# Fitting a nanobody to a RelE/StbE family toxin

How can a binder cover greasy helical side chains while also accommodating the charges and exposed backbone beside them? That is the problem posed by this site on a type II toxin-antitoxin mRNA interferase toxin of the RelE/StbE family, from candidate phyla bacteria.

Target sequence: MMNIRFHKNFEKQYKKLKKREQKKVQERLELFLKNPFNSQLNNHSLKGRYTDYRSINITGDLRAIYKFISEEECIFVVVDSHSNLYS

Starting nanobody: EVQVVESGGGLVQPGGSLRLSCAASGFKRKINNFIMAWYRQAPGNQHERVAIIRLLDTTEYPDSVKGRFTISRDNAKNTGYLQMNSLKSEDTAVYYCARIVFDRRSGKEYDYWGQGTQVTVSS

Predicted starting complex, target first:
């Protein structure tokens, strides 16, 4: 079973999201728990300043950034729009 | 093996309060963000979910208990709680705690249930 941790920054950003977006985050994290590499998540590695991190899609624009700590443990660090993450 | 044990039920007068506890054991490792729900069943009725606490401490309640019931968890003790205030006769039921686990290999959701604890609200 995957153990998910949340960085304080992720928690802060999550609390600022609209309720509809928060529900989508919950749905995608639950999908991630079932199958982190489900194609709907578009789970992929990142480069540049996010080297060693991965991204999953929450909505068409909204992304969650995380990294594996071990095979069964990960930490989510950012949830933000694609434009804010890569500008 | 995973075990879930509810406690804290009893007899209380209308308007009273109870705090239910849900202790879980038998997980191979500590889970820092577990999903947990409380259900209740009165005689002749189906199970009704009365509270859920999800990832990021997001909680949900049906209208029948919203404002009166509060779910919480203590990750360090691997224990969850249901604070029930302003109890009504309609709240009389057996209360069950469910620990929710997602199995990534099968894609299935598994609920580990306790045996339940009786709550009786009677004058």
């Amino acid at each position: 079973m995957m153990n998910i941790r949340f960085h304080k920054n992720f928690e802060k950003q999550y609390k600022k999201l609209k309720k509809r977006e928060q529900k989508k985050v919950q749905e995608r994290l639950e999908l991630f728990l079932k199958n982190p590499f489900n194609s709907q998540l578009n789970n992929h590695s990142l480069k540049g300043r996010y080297t060693d991190y991965r991204s999953i899609n929450i909505t068409g624009d909204l992304r969650a950034i995380y990294k594996f700590i071990s095979e069964e443990e990960c930490i989510f660090v950012v949830v933000d729009s694609h434009s804010n993450l890569y500008s | 093996e995973v075990q879930v044990v509810e406690s804290g039920g009893g007899l209380v007068q209308p308007g009273g309060s109870l705090r239910l506890s849900c202790a879980a054991s038998g997980f191979k490792r500590k889970i820092n963000n577990f999903i947990m729900a409380w259900y209740r069943q009165a005689p002749g009725n189906q199970h009704e979910r009365v509270a859920i606490i999800r990832l990021l401490d997001t909680t949900e309640y049906p209208d029948s208990v919203k404002g009166r019931f509060t779910i919480s968890r203590d990750n360090a003790k691997n224990t969850g709680y249901l604070q029930m205030n302003s109890l009504k006769s309609e709240d009389t039921a057996v209360y069950y705690c469910a620990r929710i686990v997602f199995d990534r290999r099968s894609g299935k959701e598994y609920d580990y249930w306790g045996q339940g604890t009786q709550v009786t609200v009677s004058s």

All structures and outcomes here come from computation, not from experiment. Residues are numbered sequentially along each chain, not by an antibody scheme.

The nanobody's CDR1 loop lies along the target's N-terminal segment, CDR2 meets the helices around target Tyr14 and Gln26, and CDR3 reaches target Leu33 and Lys34. Each step edits the running best, initially the starting nanobody.

## Step 1

How do Arg54Lys in CDR2 and Val101Leu in CDR3 look for binding?

Result: Unremarkable, with predicted binding about the same. Lysine loses arginine's salt bridge to target Glu30 and only grazes Gln26, while leucine rests on target Met1 as valine does. The bridge may be dispensable, unless leucine compensates. Neither edit is kept.

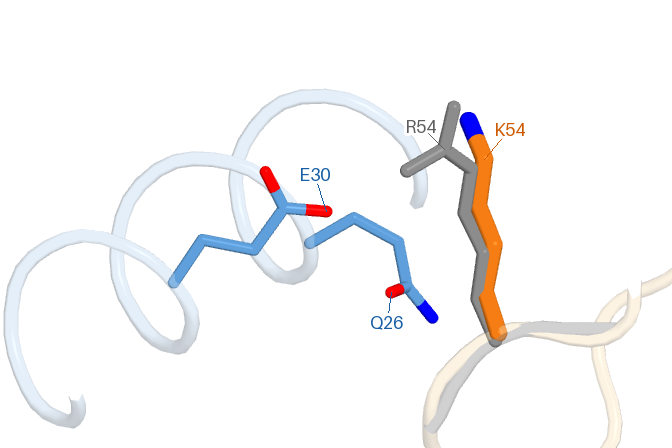
Arg54Lys beside target Gln26 and Glu30, with the old side chain gray, the new one orange and target residues blue. Here and below, any dashes link polar atoms that lie close in one sampled model; a bond that most other predictions lack is treated as absent in the text.

## Step 2

Would Leu56Gln in CDR2 and Phe102Ile in CDR3 hurt how this binder sticks?

Result: Yes, they are predicted to hurt badly. In the running best, Leu56 nestles against target Phe6, Phe10 and Tyr14, and binder Phe102 covers target Glu30, Leu33 and Lys34. The variant cannot be placed reliably and is dropped; disturbing either hydrophobic contact could be responsible.

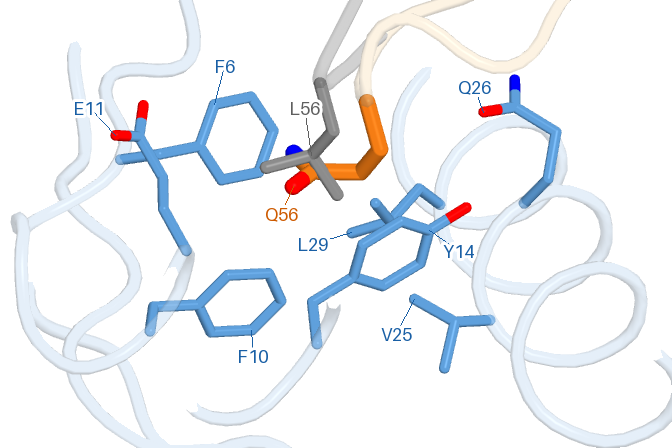
Leu56Gln with target residues including Phe6, Phe10 and Tyr14.

## Step 3

Any binding benefit from Asn32Glu in CDR1 and Arg54Gly?

Result: None. The pair is a large predicted liability and is discarded. Glutamate puts a charge where the binder hydrogen-bonds through its backbone to target Asn3, and glycine cannot bridge to target Glu30. Without a trustworthy structure, the cause stays open.

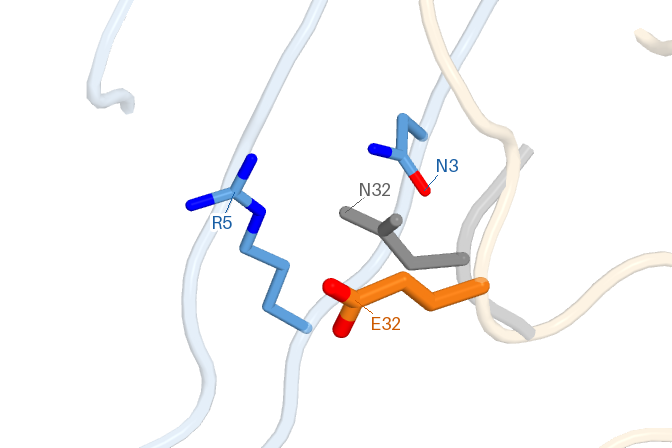
Asn32Glu beside target Asn3 and Arg5.

## Step 4

Is binding lost with Arg54Gly and Phe102Tyr?

Result: Yes, predicted binding declines, so the start remains the running best. Both original side chains meet target Glu30. Glycine removes one and may loosen CDR2, while tyrosine adds a hydroxyl to the other, but no dependable model shows the new contacts.

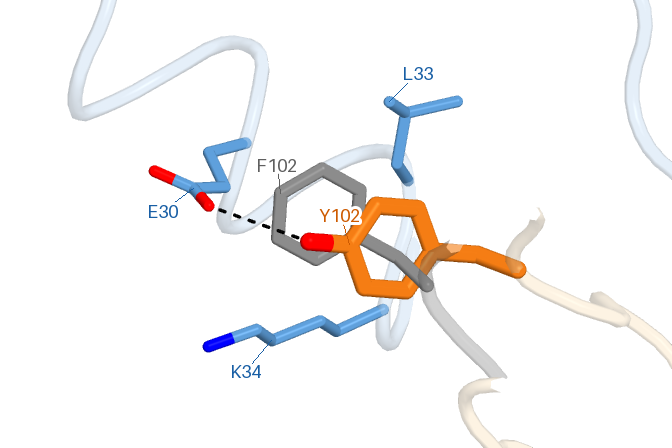
Phe102Tyr beside target Glu30, Leu33 and Lys34.

## Step 5

How do Lys30Ser in CDR1 and Leu56Lys look for binding?

Result: Poor; predicted binding deteriorates sharply, and neither is kept. The variant's placement is uncertain. Binder Lys30 holds target Asn3 through its backbone, which serine could also do, so suspicion falls on lysine's charge replacing leucine among the target's aromatic rings.

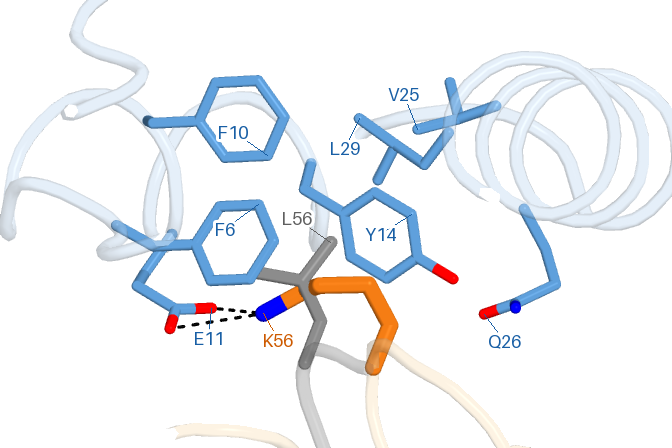
Leu56Lys with target residues including Phe6, Phe10 and Tyr14.

## Step 6

Would Phe34Pro in CDR1 and Thr58Asn in CDR2 hurt the binder's grip?

Result: No, the prediction shows no real effect. Binder position 34 has no lasting target contact either way. Asparagine trades threonine's hydrogen bonds to target Tyr14 and Gln26 for packing against Gln26, suggesting those bonds are not essential. The running best is unchanged.

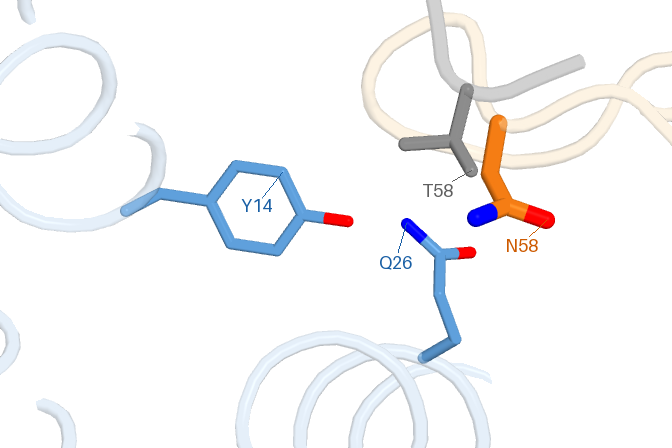
Thr58Asn beside target Tyr14 and Gln26.

## Step 7

Any binding benefit from Phe102Tyr and Arg104Asn in CDR3?

Result: Yes, a predicted benefit, and both join the running best. Tyrosine keeps the ring's packing and adds a hydrogen bond to target Glu30. Where arginine leans on target Pro36, asparagine lightly brushes it and its surroundings. Binder Arg105 also gains a salt bridge to target Glu72. Neither edit can take sole credit.

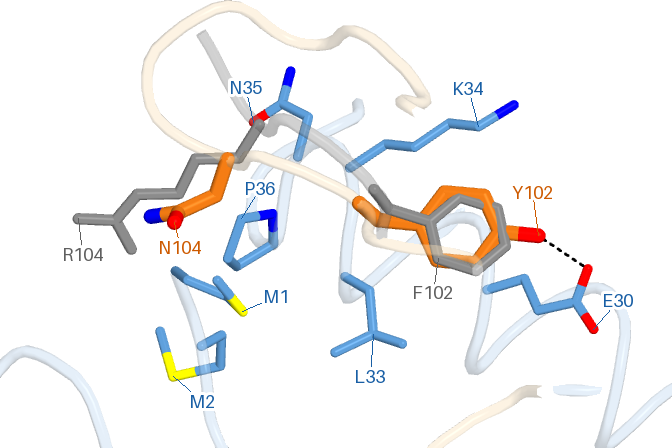
Arg104Asn and Phe102Tyr with target residues including Met2, Glu30, Leu33 and Pro36.

## Step 8

Is binding lost with Arg54Tyr in CDR2 and Asp103Gln in CDR3?

Result: Yes, predicted binding falls steeply, and both are dropped. Tyrosine still meets target Gln26 but loses the Glu30 bridge, while binder position 103 stays marginal. Binder Asn32 and Thr58 lose hydrogen bonds to target Asn3 and Gln26, perhaps because the bulky ring disturbs the fit.

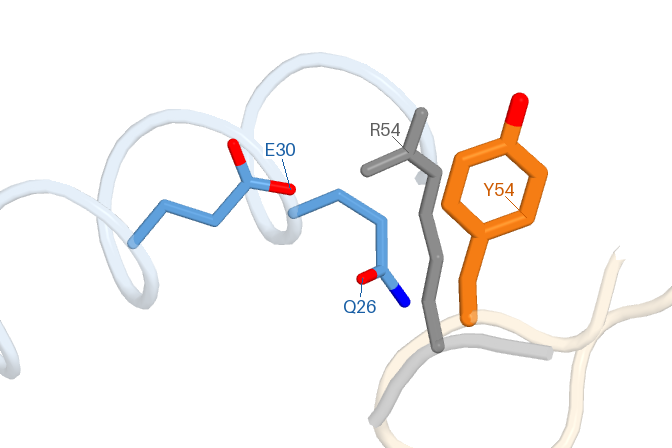
Arg54Tyr beside target Gln26 and Glu30.

## Step 9

How does Ser106Arg in CDR3 look for binding?

Result: Promising: predicted binding improves, and the edit carries forward. Neither serine nor arginine touches the target consistently. Binder Asn104 now settles against target Pro36, but the contacts do not clearly explain the gain.

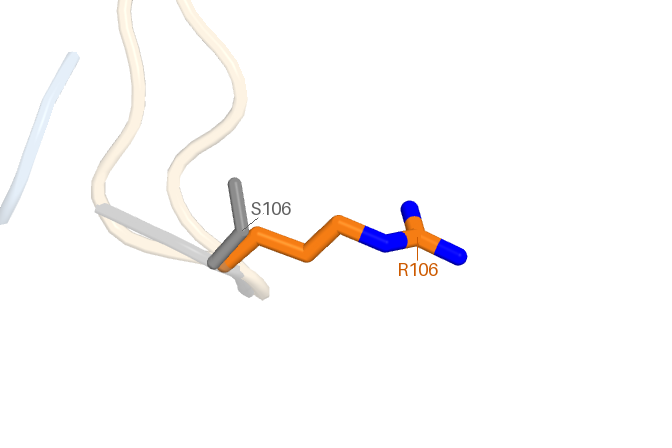
Ser106Arg, with no target residue close enough to be drawn.

## Step 10

Would Arg54His hurt how this binder sticks?

Result: Yes, it is predicted to hurt greatly, so arginine stays. Histidine keeps the contact with target Gln26 and replaces the Glu30 salt bridge with a hydrogen bond. Binder Leu55 loses its backbone bond to target Gln26, suggesting that a rigid ring next door fits poorly.

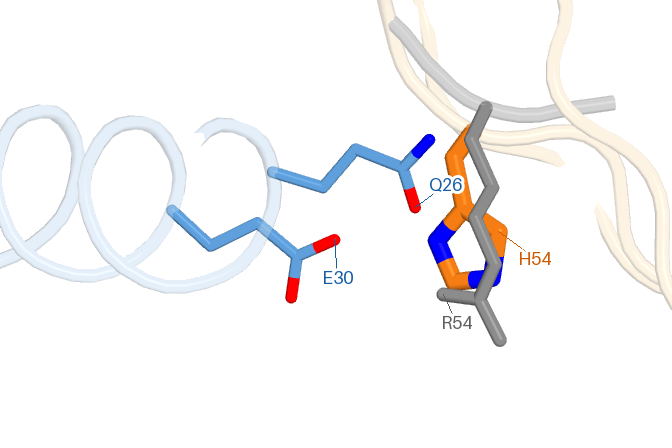
Arg54His beside target Gln26 and Glu30.

## Step 11

Any binding benefit from Arg54Gln and Tyr102Phe?

Result: Yes, a predicted benefit, making this the running best. Glutamine still lies against target Gln26 and phenylalanine retains the ring's packing, although each gives up its polar bond to target Glu30.

Elsewhere, binder Asn33, Asp103 and Asn104 gain packing against target Leu33, Met1 and Met2, respectively, while backbone bonds to target Asn3 disappear. The new packing may outweigh the losses, but the edits' contributions cannot be separated.

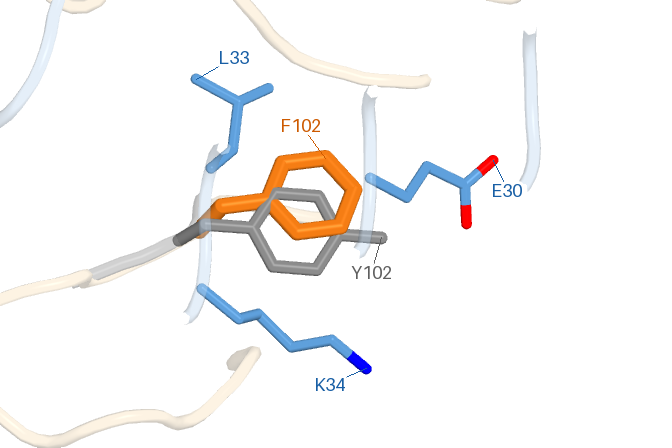
Tyr102Phe beside target Glu30, Leu33 and Lys34.

## Step 12

Is binding lost with Leu56Arg?

Result: Yes, predicted binding declines severely, and leucine stays. No reliable complex emerges, but this edit isolates the position. As the glutamine and lysine variants also suggest, target Phe6, Phe10 and Tyr14 probably need a nonpolar partner.

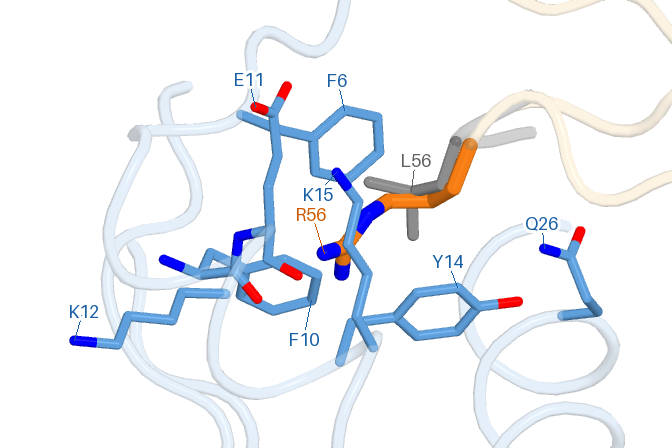
Leu56Arg laid onto the earlier design's pose, with target residues including Phe6, Phe10 and Tyr14.

## Step 13

How do Asn33Met in CDR1 and Asn104Trp in CDR3 look for binding?

Result: Poor; modelled binding is far weaker, and both are rejected. In the running best, Asn33 hydrogen-bonds to the backbone of target Ile4, and binder Asn104 to that of target Met2 and Leu33. The replacements offer only packing: methionine on target Phe6, tryptophan on target Met1, Met2 and Pro36. Greasy contact seems a poor substitute for pairing with polar backbone.

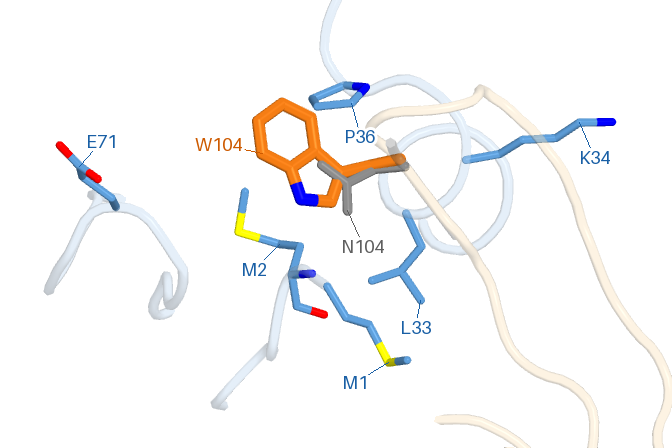
Asn104Trp with target residues including Met1, Met2, Leu33 and Pro36.

## Step 14

Would Phe102Val and Asp103Glu hurt the binder's grip?

Result: Yes, they are predicted to hurt heavily, and neither is kept. Valine loses the ring's hold on target Glu30, Leu33 and Lys34, probably for lack of reach. Glutamate loses aspartate's contact with target Met1, so either edit may contribute.

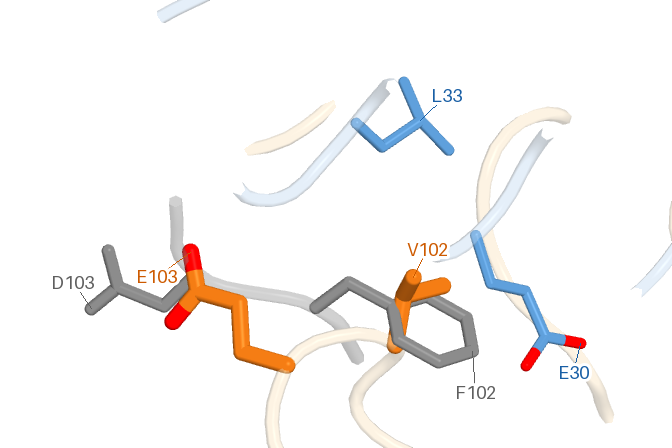
Phe102Val and Asp103Glu near target Glu30 and Leu33, with the old binder laid onto the new pose.

## Step 15

Any binding benefit from Leu55Gln in CDR2 and Phe102Tyr?

Result: None. They are a major predicted liability and are set aside. The new contacts are uncertain, but the original leucine sits against target Leu29 and Leu33. Since tyrosine served in an earlier running best, a polar amide facing those leucines is the likelier problem.

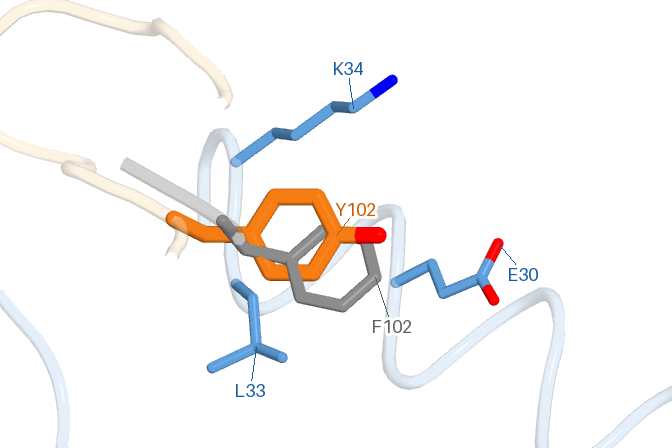
Phe102Tyr beside target Glu30, Leu33 and Lys34.

## Step 16

Is binding lost with Phe102Leu?

Result: Yes, predicted binding drops sharply, so phenylalanine stays. Leucine still touches target Glu30, Leu33 and Lys34, though binder Asn32 and Asp103 lose their packing. The contacts explain this only partly; a broad, flat ring may cover this helix better than a branched chain.

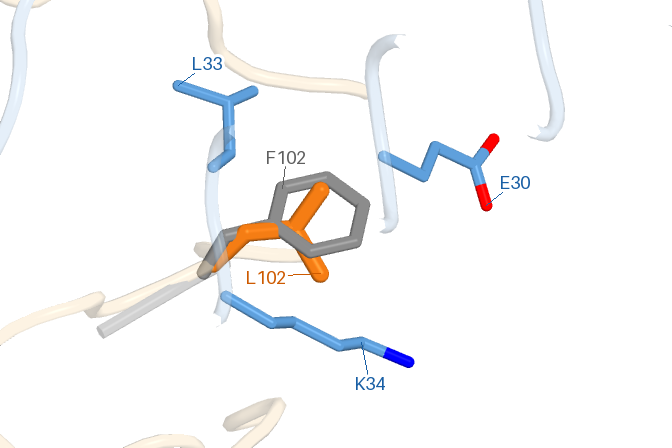
Phe102Leu beside target Glu30, Leu33 and Lys34.

## Step 17

How does Ile31Leu in CDR1 look for binding?

Result: Poor; predicted binding deteriorates, and isoleucine stays. The side chain moves from target Met1 to Asn3. New hydrogen bonds from binder Arg29 and Asn32 apparently fail to repay the lost hydrophobic contact.

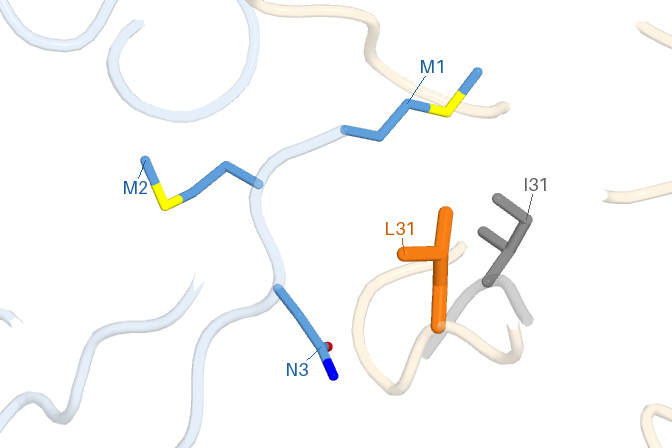
Ile31Leu beside target Met1, Met2 and Asn3.

## Step 18

Would Phe102Gln hurt how this binder sticks?

Result: Yes, a large loss is predicted, and the edit is dropped. Glutamine leaves target Leu33 and Lys34, only skimming Glu30, and the binder shifts position. This supports the idea that an aromatic ring anchors CDR3.

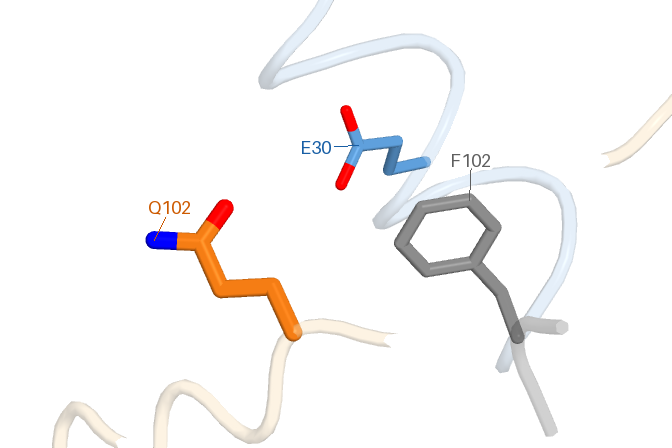
Phe102Gln near target Glu30, with the old binder laid onto the new pose.

## Step 19

Any binding benefit from Ile35Val in CDR1 and Asn104Gly?

Result: None. The pair is a predicted liability and is not kept. The shorter valine hardly reaches target Glu30, against which isoleucine rests. Glycine preserves the backbone bond to target Leu33 but loses the hydrogen bond and packing with target Met2. Either truncation could account for the decline.

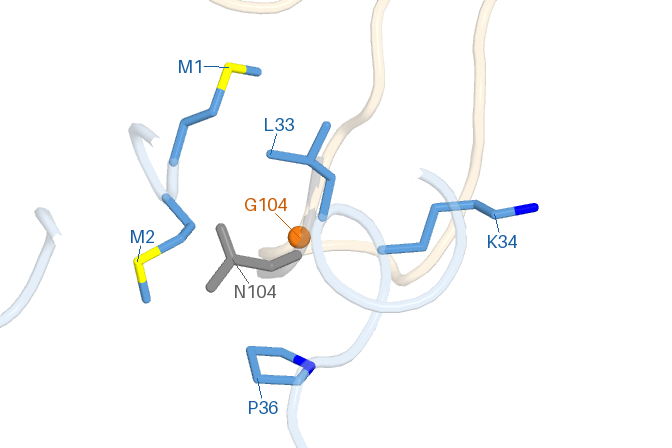
Asn104Gly with target residues including Met2 and Leu33.

## What this target wants

The overall best is the design from step 11, which differs from the start by Arg54Gln, Arg104Asn and Ser106Arg. It is predicted to bind far better than the start, with a confidently modelled interface.

Final sequence: EVQVVESGGGLVQPGGSLRLSCAASGFKRKINNFIMAWYRQAPGNQHERVAIIQLLDTTEYPDSVKGRFTISRDNAKNTGYLQMNSLKSEDTAVYYCARIVFDNRRGKEYDYWGQGTQVTVSS

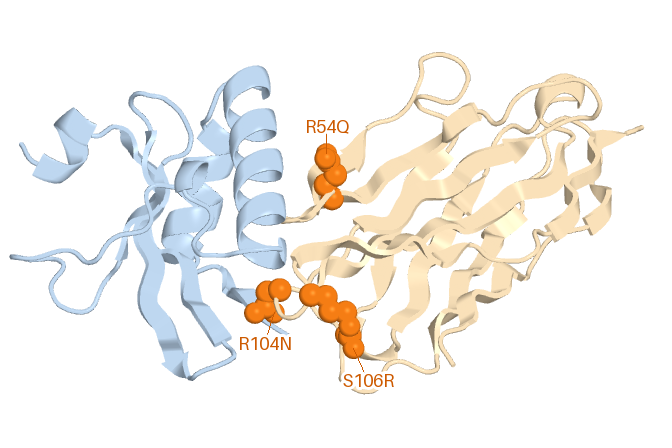
The final complex, with the target pale blue, the binder pale orange and the side chains changed by Arg54Gln, Arg104Asn and Ser106Arg as orange spheres.

The predictions favor a binder built on hydrophobic anchors: Leu56 against target Phe6, Phe10 and Tyr14, and an aromatic ring at binder position 102 across target Glu30, Leu33 and Lys34. Binder Ile31 on target Met1 supports them, as Leu55 probably does on target Leu29 and Leu33.

Around these anchors, they favor asparagines at binder positions 33 and 104 to pair with target backbone, and a flexible polar side chain at 54, which need not form a salt bridge. Much of that evidence comes from paired edits. Binder Arg106 is also favored, despite lacking steady contact.

The predictions argue against polar or charged replacements for binder Leu56 and probably Leu55, nonaromatic residues at 102, and rings or glycine at 54.